Side-chain changes in a minibinder against a DUF1330 protein

The target is a DUF1330 domain-containing protein from Chloroflexota.

Target sequence: MEIFSLLFRHELDYTMSKYHYPKGDKGLSTYMIGEVNVNEPEKYKNYITEVPKISAKFGAKYLVRGGDITIHEGSWKPRRVVVIEFPNRKAAMDFYNGSEYAPWKKIRGKYTDSKIIFVDGV

Starting binder sequence: SMTTKEQVEALVEQLREQGHTEIYRNFLGAVARADEEDEAVRERALQEPLADAKKVLRLLAAMQ

Predicted complex (target, then binder):
Amino acid sequence: MEIFSLLFRHELDYTMSKYHYPKGDKGLSTYMIGEVNVNEPEKYKNYITEVPKISAKFGAKYLVRGGDITIHEGSWKPRRVVVIEFPNRKAAMDFYNGSEYAPWKKIRGKYTDSKIIFVDGV
Amino acid sequence: SMTTKEQVEALVEQLREQGHTEIYRNFLGAVARADEEDEAVRERALQEPLADAKKVLRLLAAMQ
């Protein structure tokens, strides 16, 4: 590794040490888990493209975003599942209750049958 | 014209577009925490993040 690359890396690491999104009091992430059964796909498609950009402002990372589902047991038959990791519960609630998400929350309510929970991880 | 918040958000979007996802999330976290304050306090609190975002983009460019 060249000496200039090492110097630039050190300065970058120092600068970024100021900006870590804080973990919660226990160091636990919070997960938004949604069953989101889309009834109007064409009217919902902008939600799918735009909401990730908004949630990213709150440290969101999508872990599951409508991937294939295998139903093994029970009566639960979801058509679409979303799992979003937030760095803490405050970040998750600031997103969910925030003004940027509010119009999109209405769109999700109108064009989907959805169930949403927030749960702390390990 | 542009607020400090808007300037920071514009610069950090470049970080997302360049694939620097963790750096992007960290700067957005700083903006979200500053948003808990009144506008004047938020604008002052974001001066250092603004300068740092510019520096980070320069460093990343120089390392490539």
């Amino acid at each position: 590794m060249e000496i200039f690359s090492l110097l630039f890396r050190h300065e970058l690491d120092y600068t970024m040490s100021k900006y870590h999104y804080p973990k919660g009091d226990k160091g636990l992430s919070t997960y938004m888990i949604g069953e989101v059964n889309v009834n109007e796909p064409e009217k919902y498609k902008n939600y799918i493209t735009e909401v990730p950009k908004i949630s990213a402002k709150f440290g969101a990372k999508y872990l599951v975003r409508g991937g294939d589902i295998t139903i093994h047991e029970g009566s639960w038959k979801p058509r679409r599942v979303v799992v979003i990791e937030f760095p803490n519960r405050k970040a998750a609630m600031d997103f969910y209750n925030g003004s940027e998400y509010a119009p999109w929350k209405k769109i999700r309510g109108k064009y989907t049958d959805s169930k949403i929970i927030f749960v702390d991880g390990v | 014209s542009m607020t400090t918040k808007e300037q920071v958000e514009a610069l950090v979007e470049q970080l997302r577009e360049q694939g620097h996802t963790e750096i992007y999330r960290n700067f957005l976290g700083a903006v979200a925490r500053a948003d808990e304050e009144d506008e004047a306090v938020r604008e002052r609190a974001l001066q250092e993040p603004l300068a740092d975002a510019k520096k980070v983009l320069r460093l990343l460019a120089a390392m490539q």

All structures here, and every verdict on whether a change strengthens, weakens or maintains binding, come from computation rather than measurement.

1. Changing the binder's valine 56 to methionine is predicted to be harmful. In the parent sequence, this valine sits in helix 3 against the target's Leu12 and Thr15. The variant cannot be placed reliably on the target, so its contacts are unknown, but a long side chain may fit poorly where a compact, branched one sat. Valine stays.

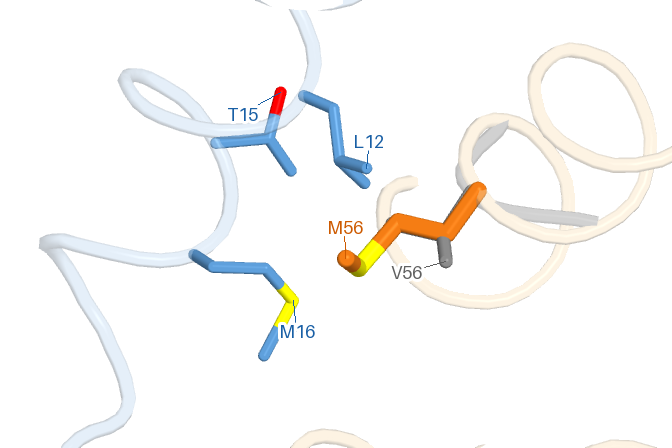
Valine 56 to methionine, overlaid on the parent's pose, with the old side chain in gray, the new one in orange and target Leu12, Thr15 and Met16 in blue. These views use one predicted model apiece and draw its polar contacts as dashes; the discussion ignores those that don't recur across predictions.

2. Leucine 59 to histidine, a turn further along helix 3, gives a predicted loss. Leucine lies against the target's Phe8, Glu11 and Leu12, and with histidine no dependable binding arrangement emerges. A polar ring is probably a poor partner for this largely hydrophobic patch, and the change is dropped.

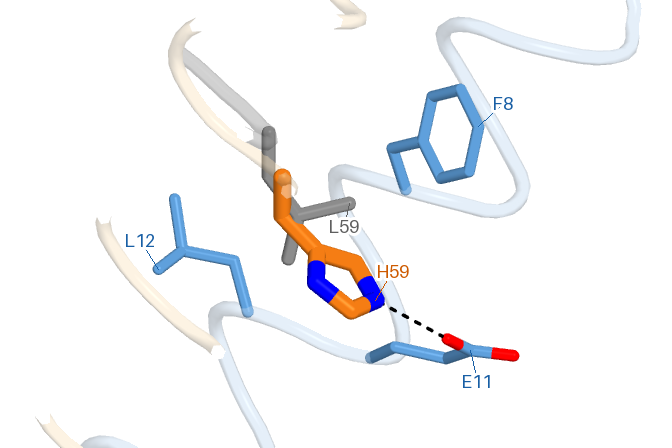
Leucine 59 to histidine, with target Phe8, Glu11 and Leu12.

3. In binder helix 2, leucine 28 to glutamine is predicted to be harmless. Leucine touches the target's Ala56 and Lys57, while glutamine keeps only Lys57. The Ala56 contact therefore seems dispensable here, but with nothing gained the parent sequence retains leucine.

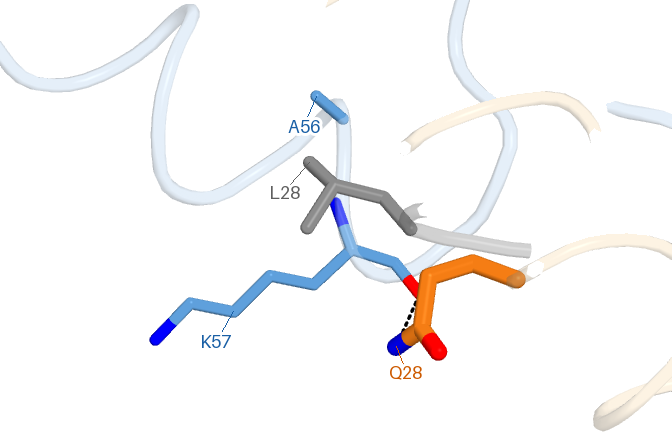
Leucine 28 to glutamine, beside target Ala56 and Lys57.

4. Methionine 63 to glycine, near the end of binder helix 3, is a predicted loss. Methionine reaches across the target's Phe8, Arg9 and Leu12, and the glycine variant has no clear placement. Removing the side chain presumably costs that packing and may also loosen the helix end. Methionine is kept.

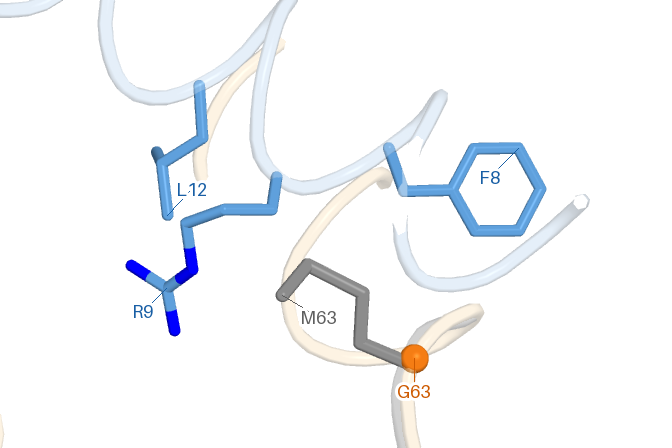
Methionine 63 to glycine, overlaid on the parent's pose, with target Phe8, Arg9 and Leu12.

5. Alanine 30 to serine in helix 2 leaves predicted binding about where it was. Either small residue rests against the target's Tyr19. Elsewhere, binder Arg33 leaves target Pro22 and binder Glu36 loses its salt bridge to target Lys90, which suggests that neither interaction matters much. The change is not carried forward.

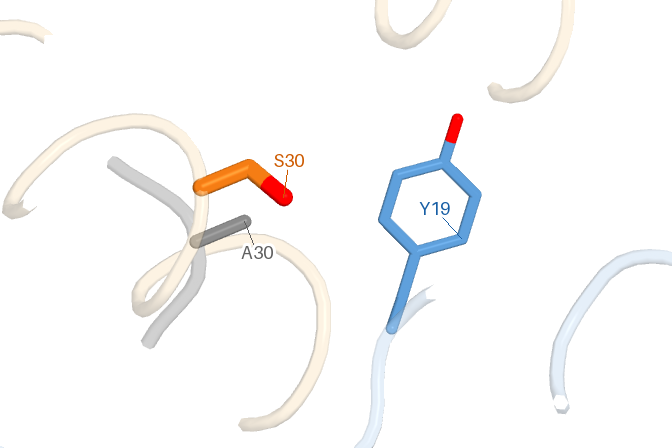
Alanine 30 to serine, next to target Tyr19.

6. Aspartate 52 to asparagine in helix 3 brings a large predicted loss. The aspartate nestles against the target's Thr15 and Tyr19, hydrogen-bonds to that tyrosine and forms a salt bridge with target Lys18. Asparagine has nearly the same shape but no charge, and the variant cannot be positioned with confidence. That points to the carboxylate as the important feature, and aspartate stays.

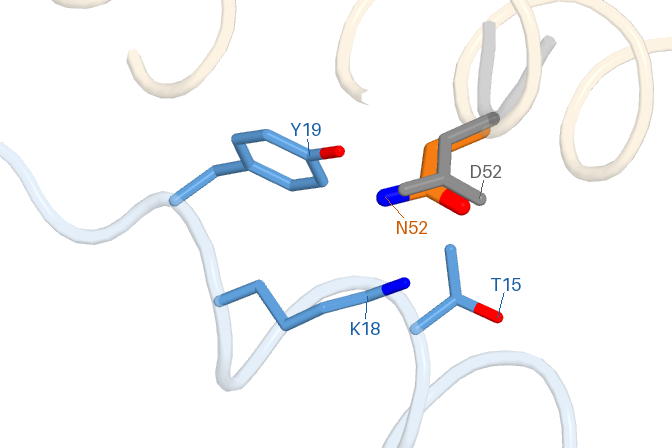
Aspartate 52 to asparagine, overlaid on the parent's pose, with target Thr15, Lys18 and Tyr19.

7. Arginine 33 to lysine in helix 2 is predicted to be harmless. Arginine leans on the target's Pro22, whereas lysine finds no lasting partner. Binder Glu36 also loses both its salt bridge to target Lys90 and its unfavorable closeness to target Asp94, effects that may offset each other. The parent sequence is unchanged.

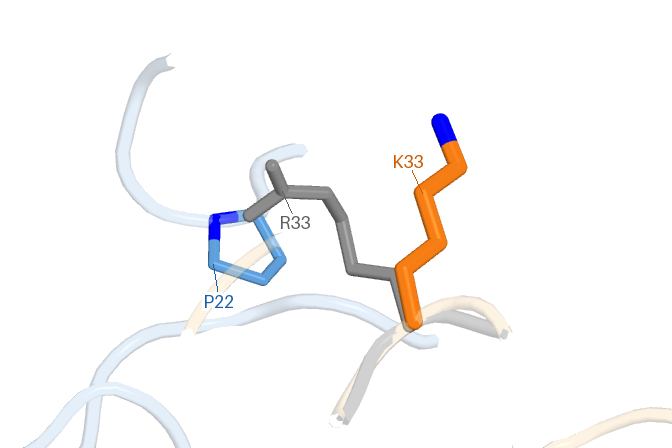
Arginine 33 to lysine, with the parent binder overlaid on the new pose near target Pro22.

8. Methionine 63 to glutamine is predicted to be harmful. The parent's contacts with target Phe8, Arg9 and Leu12 give way to an uncertain placement of the whole binder. Glutamine is about as long as methionine, so this step and the glycine result together suggest that the position needs hydrophobic character as well as reach. Methionine remains.

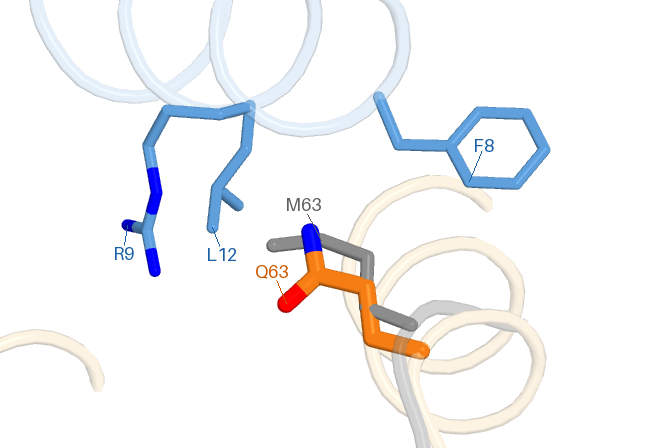
Methionine 63 to glutamine, overlaid on the parent's pose, with target Phe8, Arg9 and Leu12.

9. Arginine 33 to glutamine comes out neutral in the prediction. Glutamine preserves the contact with target Pro22, while binder Glu36 again parts from target Lys90 and Asp94. In this parent sequence, position 33 apparently depends on neither its positive charge nor the proline contact. Arginine is retained.

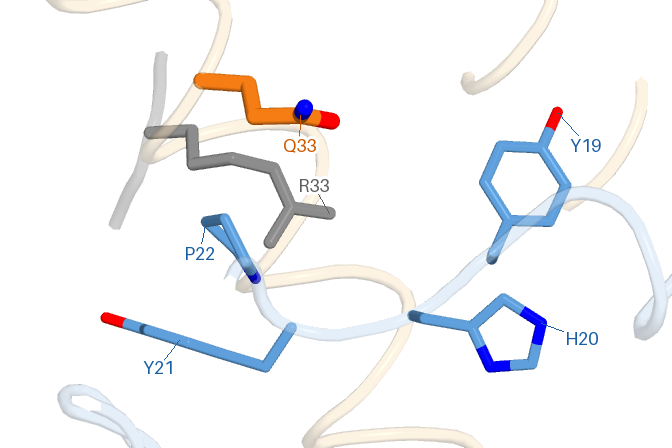
Arginine 33 to glutamine, with target Tyr19, His20, Tyr21 and Pro22.

10. Proline 49 to methionine in helix 3 is predicted to be helpful. Both residues touch the target's Tyr19, but in the variant binder Val56 also reaches target Met16, and binder Arg33 leaves target Pro22. Methionine restores the backbone NH that proline lacks and offers the aromatic ring a flexible, nonpolar partner, either of which could help the helix settle. This variant becomes the parent sequence.

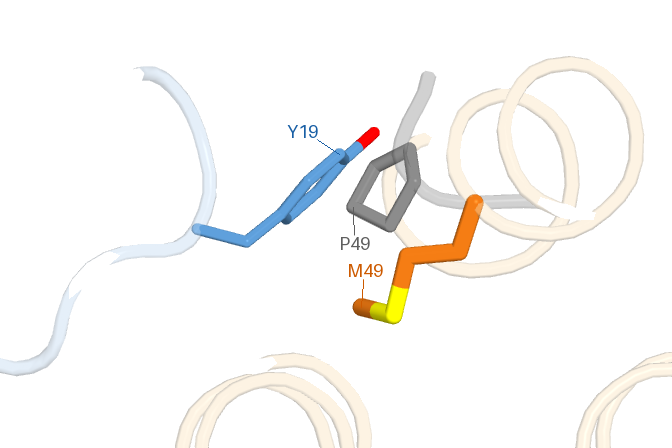
Proline 49 to methionine, beside target Tyr19.

11. Arginine 25 to tyrosine in helix 2 yields a predicted gain. Arginine touches Gly59 in a target loop, whereas tyrosine lies against Lys61 and Tyr62 on the adjoining target strand. The likely benefit is a broad ring that can cover the nonpolar parts of those residues, perhaps helped by removing a positive charge near the lysine. Binder Arg33 also picks up target Lys57. Tyr25 is carried forward with Met49.

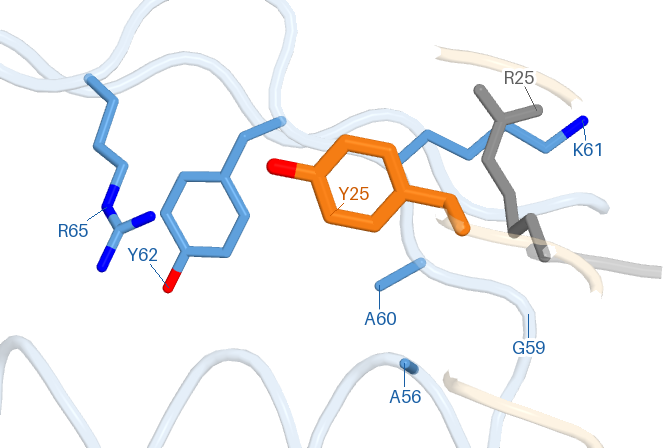
Arginine 25 to tyrosine, with target Ala56, Gly59, Ala60, Lys61, Tyr62 and Arg65.

12. Aspartate 52 to glutamine is predicted to be very harmful. The binder adopts a different pose, with glutamine against the target's Phe8 and Leu12 instead of Thr15, Lys18 and Tyr19. Both neutral amides have now fared badly, which supports the idea that the charged aspartate holds helix 3 in register. The change is rejected.

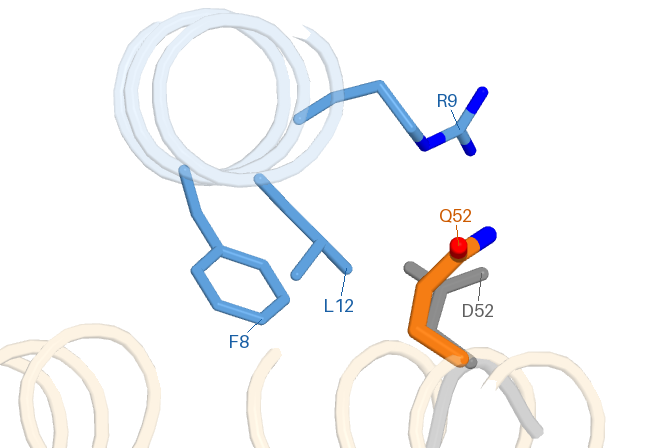
Aspartate 52 to glutamine, with the parent binder overlaid on the new pose near target Phe8, Arg9 and Leu12.

13. Glutamate 36 to leucine in helix 2 causes a large predicted loss. In the current parent sequence, glutamate rests on target Lys57 and forms a salt bridge with it, despite the nearby negative charge of target Glu100. Leucine makes no consistent contact. Binder Tyr25 also slips from target Lys61 and Tyr62 to Ala56, binder Leu28 meets target Lys57, and binder Glu22 loses its salt bridge to target Lys61. The charge pair at position 36 may therefore help align the whole helix, and glutamate stays.

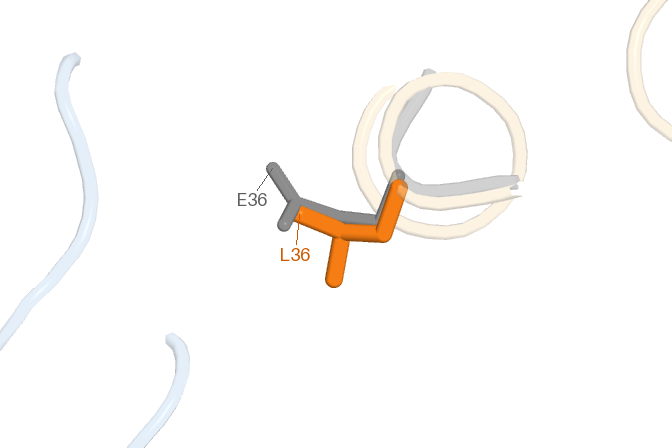
Glutamate 36 to leucine, with the parent binder overlaid on the new pose and no target residue near enough to draw.

14. Changing the binder's tyrosine 25 to histidine is a predicted loss. Histidine still touches target Lys61, but trades packing against target Tyr62 for a hydrogen bond to its backbone. The larger ring's coverage seems to be worth more than that polar bond, so tyrosine is kept.

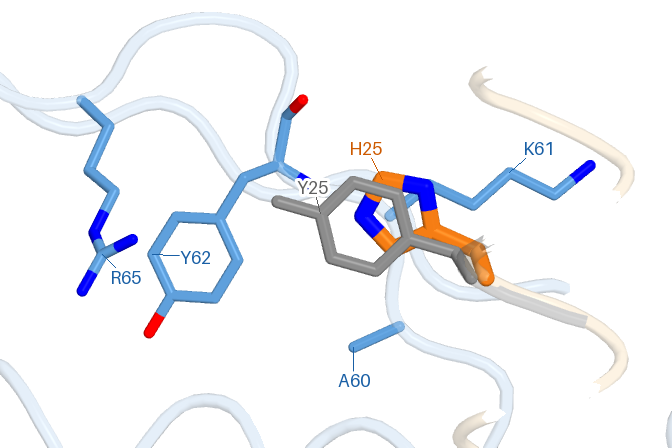
Tyrosine 25 to histidine, with target Ala60, Lys61, Tyr62 and Arg65.

15. Phenylalanine 27 to glutamine in helix 2 is predicted to be strongly harmful. Glutamine has the same target neighbors, Met16 and Tyr19, but an amide probably cannot replace an aromatic ring against these largely nonpolar side chains. The rearrangement of binder Glu22, Tyr25 and Leu28 seen in step 13 recurs, costing the contacts with the target strand, and binder Asn26 gains target His20. Phenylalanine stays.

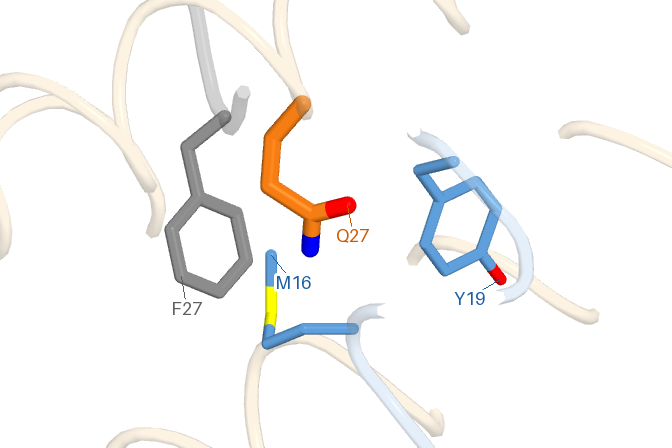
Phenylalanine 27 to glutamine, with target Met16 and Tyr19.

16. With glycine 29 to arginine in helix 2, the predicted loss is large. Glycine only grazes the target's Ala56 and Lys57, while arginine contacts target Tyr21 and Ala56 and hydrogen-bonds to the backbone of target Tyr19. Binder Arg33 loses its own bond to that backbone, and binder Tyr25 gains one to the backbone of target Tyr62. These contacts do not readily explain the loss, though crowding by the long side chain is plausible. Glycine is retained.

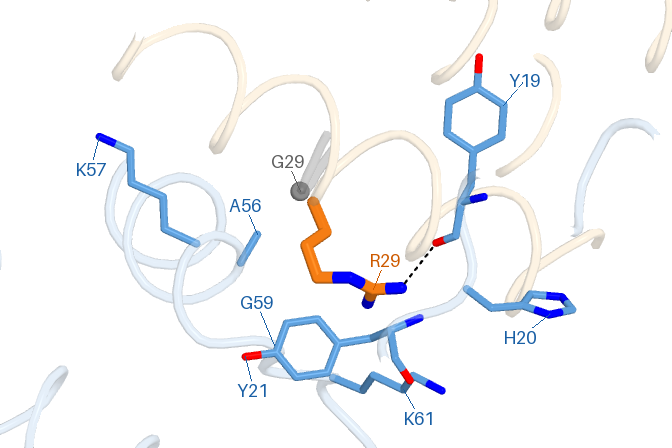
Glycine 29 to arginine, among target residues including Tyr19, Tyr21, Ala56 and Lys57.

17. Alanine 32 to tyrosine in helix 2 is predicted to be helpful. Alanine reaches only target Lys57, and tyrosine extends to target Lys53 as well. Lysines have long hydrocarbon stems that suit an aromatic ring, and this packing apparently outweighs the loss of binder Val56's contact with target Met16 and binder Met63's with target Leu12. Tyr32 joins the parent sequence.

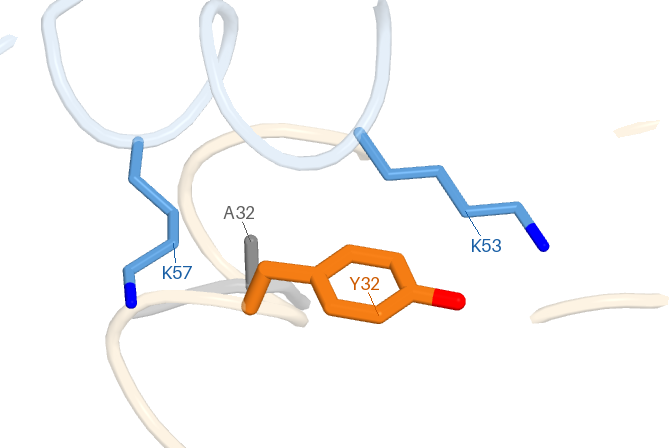
Alanine 32 to tyrosine, with target Lys53 and Lys57.

18. Methionine 63 to tryptophan gives a predicted loss. Tryptophan keeps the contacts with target Phe8 and Arg9 and adds Ser5, while binder Arg33 loses the contact with target Pro22 that it has in this parent sequence. The contacts offer no clear cause, but the rigid, bulky ring may fit less comfortably than flexible methionine. The change is dropped.

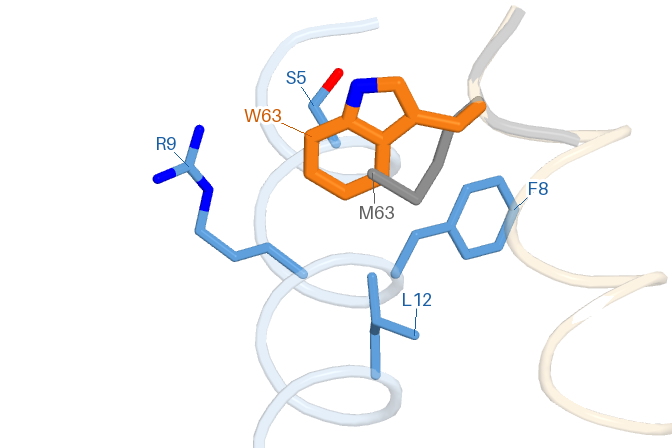
Methionine 63 to tryptophan, with target Ser5, Phe8, Arg9 and Leu12.

The best design overall is the one from step 17, which combines proline 49 to methionine, arginine 25 to tyrosine and alanine 32 to tyrosine. It shows a large predicted gain over the start, and its interface is modelled with confidence.

Final binder sequence: SMTTKEQVEALVEQLREQGHTEIYYNFLGAVYRADEEDEAVRERALQEMLADAKKVLRLLAAMQ

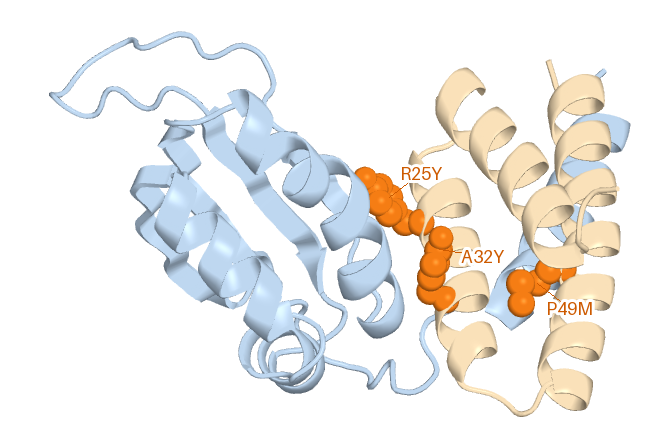
The final complex, with the target in pale blue, the binder in pale orange and the side chains that differ from the start as orange spheres.

On binder helix 3, the predictions favor an aspartate at position 52, paired with target Lys18 and hydrogen-bonded to target Tyr19, with moderately sized hydrophobic residues on either side. Binder Met49 meets target Tyr19, compact Val56 fits against target Leu12 and Thr15, and binder Leu59 and Met63 cover the area around target Phe8. Binder Glu48 and Lys55 add salt bridges to target Lys18 and Glu11, although no step tests them.

On helix 2, the predictions favor aromatic rings: Phe27 against target Met16 and Tyr19, Tyr25 against target Lys61 and Tyr62, and Tyr32 against target Lys53 and Lys57. They also favor glutamate at binder position 36 as a partner for target Lys57. Binder positions 28, 30 and 33 tolerate the polar replacements tried, at least in the starting sequence.

The changes to avoid, by these predictions, are above all neutralizing binder Asp52, putting leucine in place of Glu36, replacing the Phe27 ring with an amide and introducing arginine at position 29. Smaller predicted losses follow from histidine at 25 or 59, methionine at 56, and a tiny, polar or very bulky residue at 63.